# Mutating a nanobody against a DUF1722 domain-containing protein

The starting design is a 123-residue nanobody facing a largely helical site on a DUF1722 domain-containing protein from Bacillaceae. All structures and binding effects described here come from prediction, not from laboratory measurement.

Target: MIKNRPLTWNEKQKLHPNYIDIIRHYEQVTKRPFMREELIVLKLLVEKAYPAQIKQTISRFQKNCPERFTSLSYIYRPVTNMFKNKRGN

Starting nanobody: QVQLQESGGGLVQAGSSLRLACAATGSISDLDLVGWYRQAPGKQRGMVAIIDTDGRAGYADSVKGRFTISRDNAKNTVYLQMNSLKPEDTATYYCHALTTPYRGGRLTRSDYWGQGTQVTVSS

Numbering is sequential along each chain rather than by an antibody scheme. In CDR1, D32 forms a salt bridge with target R77. In CDR2, I50 rests on target I40, V41 and L44, while D52 and D54 pair with target K48. CDR3 covers target F61, C65, R68, S73 and Y74.

Each round mutates the reference, meaning the best nanobody so far, which stays in place unless a variant beats it.

## Round 1: L31F, G58S

Problem: Do L31F and G58S make a better or worse predicted binder?

Solution: Neither; it stays comparable, so the reference stands. F31 in CDR1 only brushes target R77. S58 in CDR2 adds a hydrogen bond to the backbone of target I40 and packs against I40 and L44, without evident benefit.

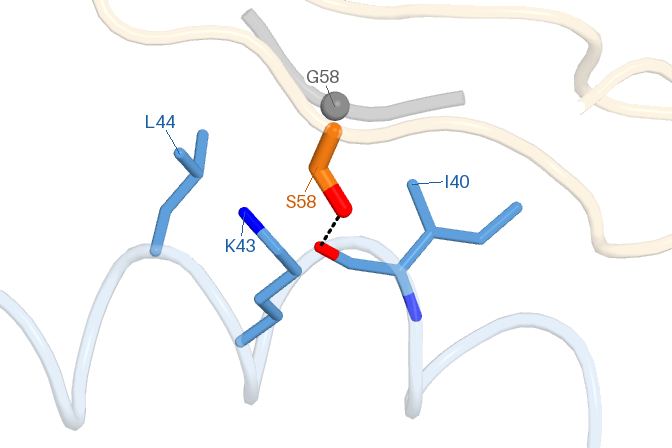
G58S beside target I40, K43 and L44, with the old residue gray, the new orange and the target blue. Each close-up shows one of several predicted models, with close polar atoms joined by dashes; some don't hold up in repeat predictions, and the text doesn't count them.

## Round 2: L31F, P101I

Problem: Do L31F and P101I leave predicted binding intact?

Solution: Yes, and they improve it, giving a new reference. F31 again grazes target R77, and CDR3 position 101 makes no lasting contact either way. Contacts do not explain the gain, though removing proline may free the loop.

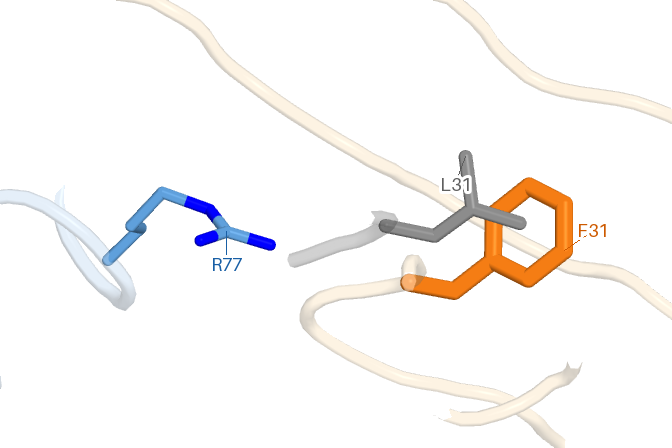
L31F near target R77.

## Round 3: L98I, L107K

Problem: How do L98I and L107K change predicted binding?

Solution: They erode it. I98 keeps leucine's contacts, but K107 leaves the patch of target F61, C65, R68, F69 and Y74. Nanobody Y102 also loses its contacts. A charge probably suits this largely nonpolar patch poorly.

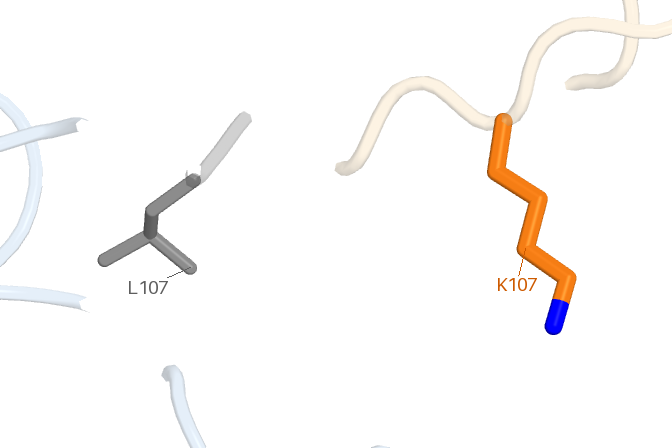
L107K, with the old binder laid onto the new pose and no target residue close enough to draw.

## Round 4: L33V, I50D, T100R

Problem: Could L33V, I50D and T100R tighten the predicted hold?

Solution: No, it is far looser, and no reliable complex emerges. L33 lay against target Y76, I50 against target I40, V41 and L44, and T100 against target Y74. Aspartate on a hydrophobic surface is a plausible, unisolated cause.

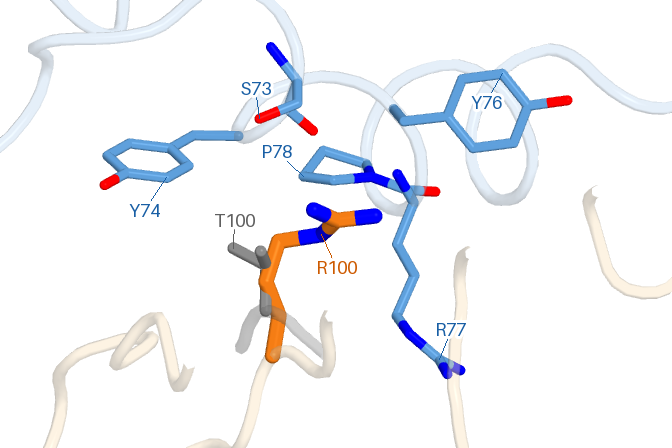
T100R laid onto the earlier pose, near target S73, Y74 and R77.

## Round 5: D32Y, G58N

Problem: Is the modelled binder better or worse with D32Y and G58N?

Solution: Much worse, with no dependable pose. Tyrosine cannot replace D32's salt bridge to target R77, while asparagine adds bulk beside target I40 and L44. Either could contribute.

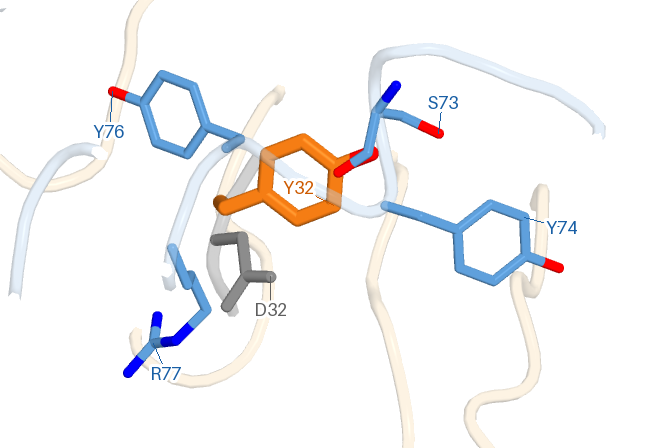
D32Y near target S73, Y76 and R77.

## Round 6: R56E, Y59N, L107I

Problem: Does predicted binding survive R56E, Y59N and L107I intact?

Solution: No, it is impaired. Reversing the charge at CDR2 position 56 removes a salt bridge to target E47. I107 loses packing on target R68 and F69, while position 59 remains marginal.

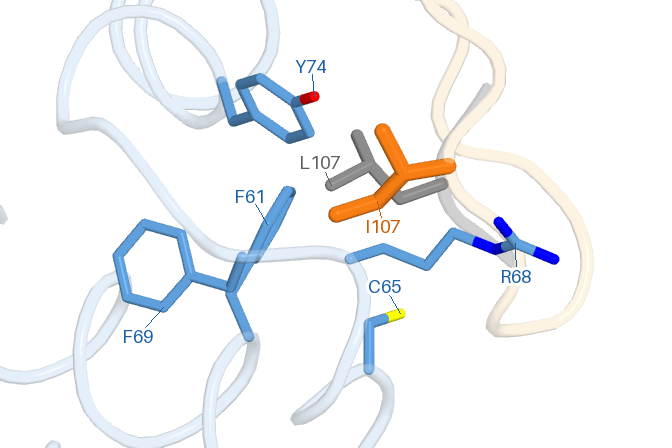
L107I among target F61, C65, R68, F69 and Y74.

## Round 7: D52E, L107R

Problem: What do D52E and L107R do to computed binding?

Solution: They erode it severely, leaving no trustworthy pose. D52 bonded with both target K48 and Y76, an arrangement that longer glutamate may not fit. R107 again brings charge to the patch around target F61.

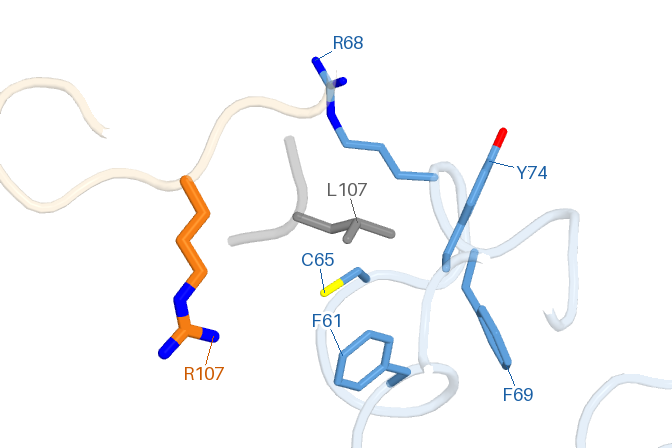
L107R laid onto the earlier pose, near target F61, C65, R68 and Y74.

## Round 8: D30E, D32Y

Problem: Might D30E and D32Y give a tighter modelled hold?

Solution: No, a much looser one. Position 30 loses its backbone hydrogen bond to target R77. Y32 packs on that arginine and bonds to the backbone of target S73, but the salt bridge is gone. Both D32Y variants fare badly, suggesting the charge matters.

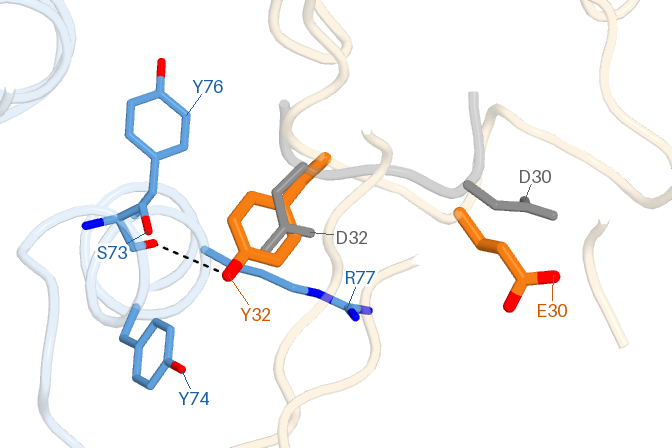
D32Y and D30E near target S73 and R77.

## Round 9: D52G, T100V

Problem: Do D52G and T100V yield a better or worse binder in prediction?

Solution: A far worse one. V100 still packs on target Y74, whereas G52 gives up the salt bridge to target K48 and the hydrogen bond to target Y76. That loss is the likelier cause, although nanobody D54 now bonds to the tyrosine.

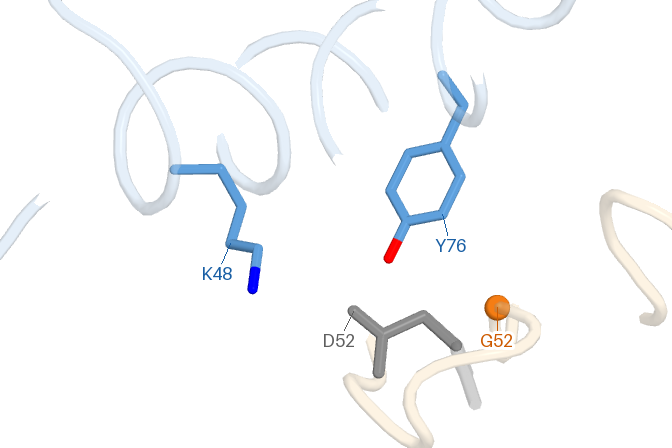
D52G near target K48 and Y76.

## Round 10: F31I, G58D, G105R

Problem: Is computed binding preserved with F31I, G58D and G105R?

Solution: No, it suffers badly, and placement becomes uncertain. All three positions touched the target only lightly. D58 would put charge beside hydrophobic target I40 and L44, and R105 would add bulk near target N64 and C65.

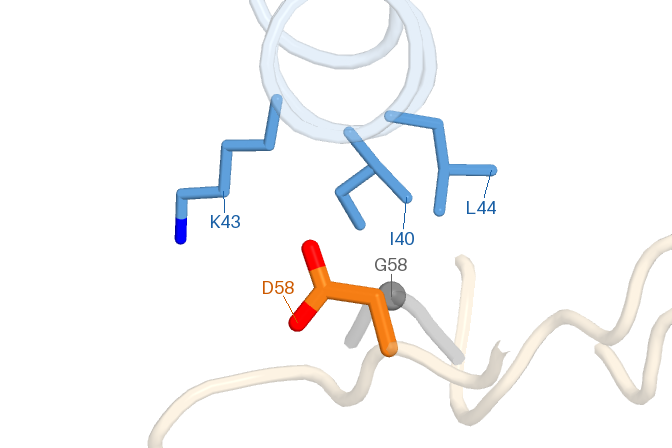
G58D beside target I40, K43 and L44.

## Round 11: L33T, G105N

Problem: How is binding expected to respond to L33T and G105N?

Solution: It erodes sharply, with no credible pose. Smaller, polar threonine may lose leucine's packing on target Y76. Alternatively, CDR3 may need glycine's flexibility at 105.

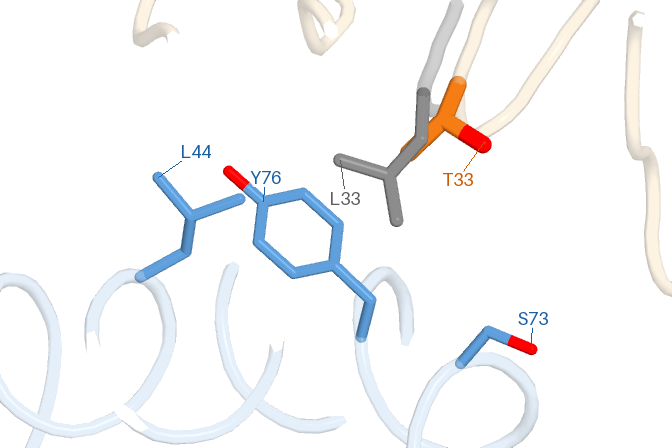
L33T near target L44, S73 and Y76.

## Round 12: A57S, G58N, R103G

Problem: Could A57S, G58N and R103G strengthen the predicted grip?

Solution: No, it loosens. N58 bonds to the backbone of target I40 and adds packing, S57 remains peripheral, and position 103 stays out of contact. The contacts leave the decline unexplained.

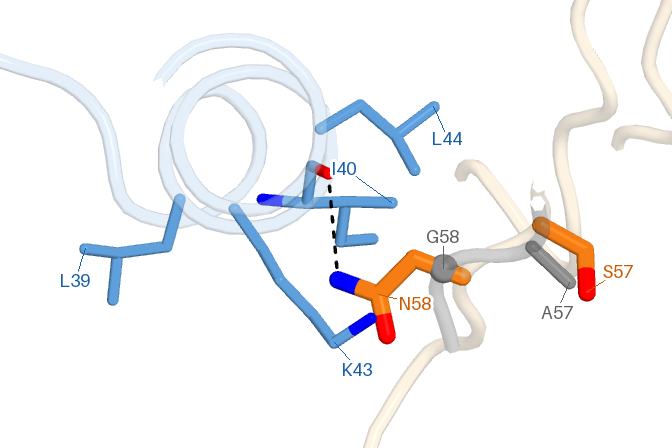
G58N and A57S beside target I40, K43 and L44.

## Round 13: G58S, R106I, T108N

Problem: Do G58S, R106I and T108N make the predicted binder better or worse?

Solution: Better, and all three enter the reference. S58 repeats its bond to the backbone of target I40, and nanobody R109 gains one to the backbone of target R68. I106 and N108 make no persistent contact but may reshape CDR3. Since G58S brought no gain in round 1, it cannot take sole credit.

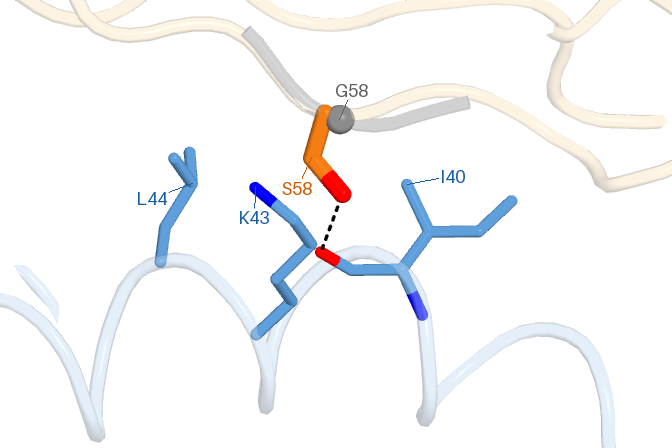
G58S beside target I40, K43 and L44.

## Round 14: S58D, S110Y

Problem: Do S58D and S110Y leave modelled binding intact?

Solution: No, they impair it greatly, leaving no reliable complex. S110 in CDR3 had no stable contact. Unlike serine, charged aspartate cannot donate a hydrogen bond to the backbone of target I40.

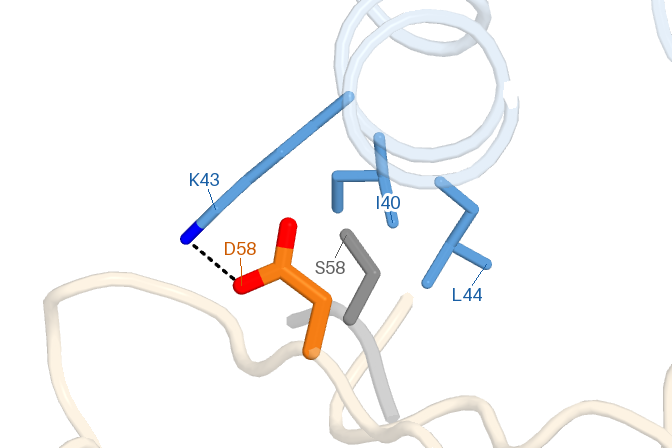
S58D beside target I40, K43 and L44.

## Round 15: D54N, T100N

Problem: What is the predicted effect of D54N and T100N?

Solution: Binding erodes steeply, and the pose is unresolved. N54 lacks the charge that paired with target K48, and N100 lacks the methyl group that may help threonine pack on target Y74.

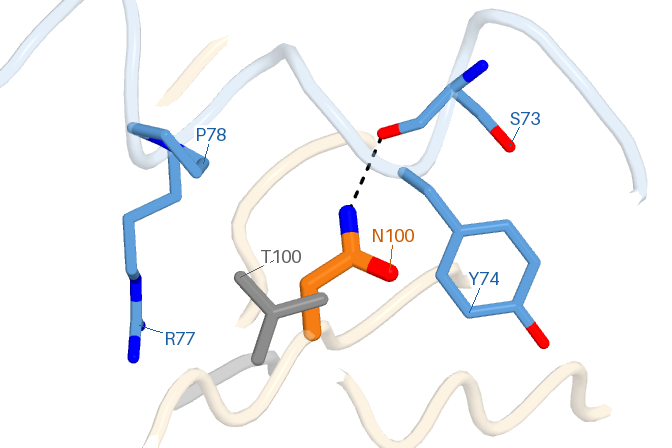
T100N near target S73, Y74 and R77.

## Round 16: S58D, I101P

Problem: Could S58D and I101P tighten the computed hold?

Solution: No, it is far looser, without a dependable pose. Proline returns to a noncontacting position. Every D58 variant has lost its pose, which implicates charge beside target I40 and L44, though never in isolation.

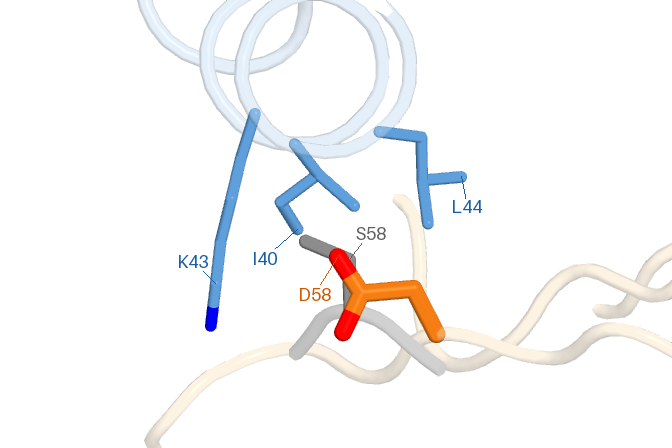
S58D near target I40, K43 and L44.

## Round 17: S58G, L107I, D111E

Problem: Is a better or worse binder expected from S58G, L107I and D111E?

Solution: A worse one. G58 forfeits the hydrogen bond to target I40. I107 bonds through its backbone to target R68 but stops packing on that residue and target Y74, suggesting leucine's shape fits better. Position 111 stays peripheral.

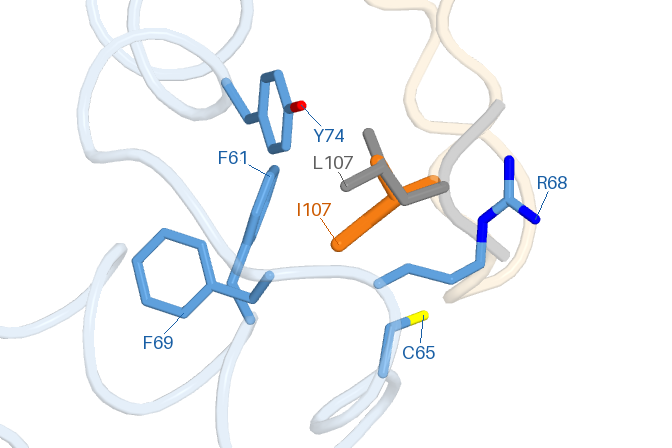
L107I among target F61, C65, R68 and Y74.

## Round 18: A57T, L98F

Problem: Does predicted binding hold up under A57T and L98F?

Solution: Yes, it improves, and this becomes the reference. T57 forms a backbone hydrogen bond with target K43. F98 packs on target S73 but no longer Y74, and nanobody R109 trades its bond to target R68 for one to S73. Moving away from that like charge may help.

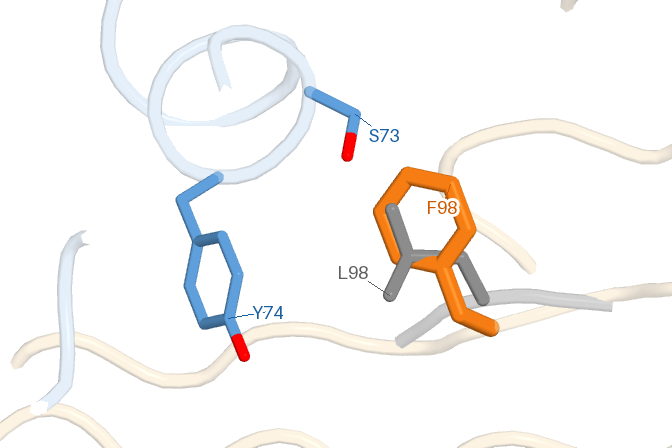
L98F beside target S73 and Y74.

## Round 19: F31L, F98L

Problem: How do F31L and F98L alter modelled binding?

Solution: They erode it heavily. L31 loses the backbone hydrogen bond that F31 now makes with target R77. L98 regains target Y74, but nanobody R109 loses its bond to target S73. At least one phenylalanine appears important, perhaps for positioning the loops.

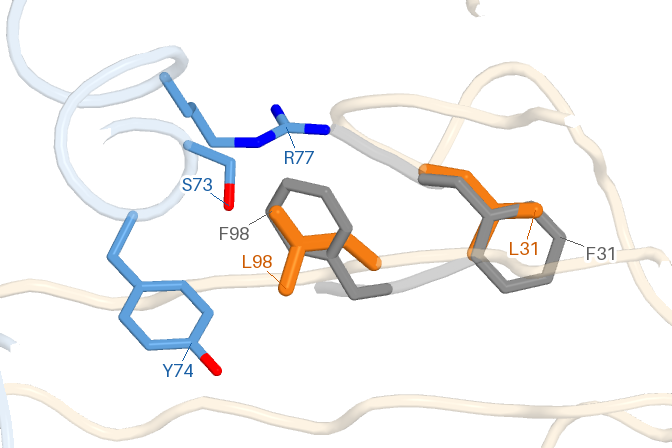
F98L and F31L near target S73, Y74 and R77.

## The final design

The round 18 design is best overall, with far better predicted binding than the start and a confidently modelled interface. It carries L31F, A57T, G58S, L98F, P101I, R106I and T108N.

Final nanobody: QVQLQESGGGLVQAGSSLRLACAATGSISDFDLVGWYRQAPGKQRGMVAIIDTDGRTSYADSVKGRFTISRDNAKNTVYLQMNSLKPEDTATYYCHAFTTIYRGGILNRSDYWGQGTQVTVSS

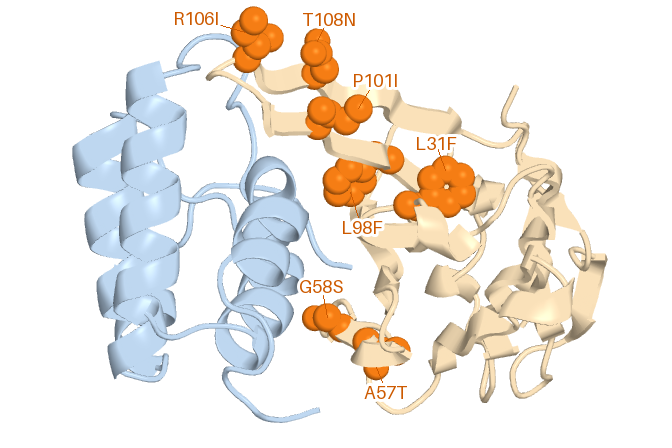
The final complex, with the target pale blue, the binder pale orange and side chains that differ from the start as orange spheres.

## What this target wants

Mutations always came in groups, so these preferences are inferences. The predictions favor complementary charges: nanobody D32 against target R77, D52 and D54 against target K48, and R56 against target E47.

They also favor hydrophobic packing: nanobody L33 on target Y76, M47 and I50 on the helix bearing target I40, and L107 and Y102 around target F61 and C65. Small, neutral, polar T57 and S58 suit the surface near target I40 and K43, while phenylalanines at nanobody positions 31 and 98 are best kept together.

The predictions argue against charge at nanobody positions 50, 58 and 107, shortening L33, swapping L107 for isoleucine, enlarging G105 and replacing the salt-bridging aspartates. Extra contacts alone do not guarantee better predicted binding.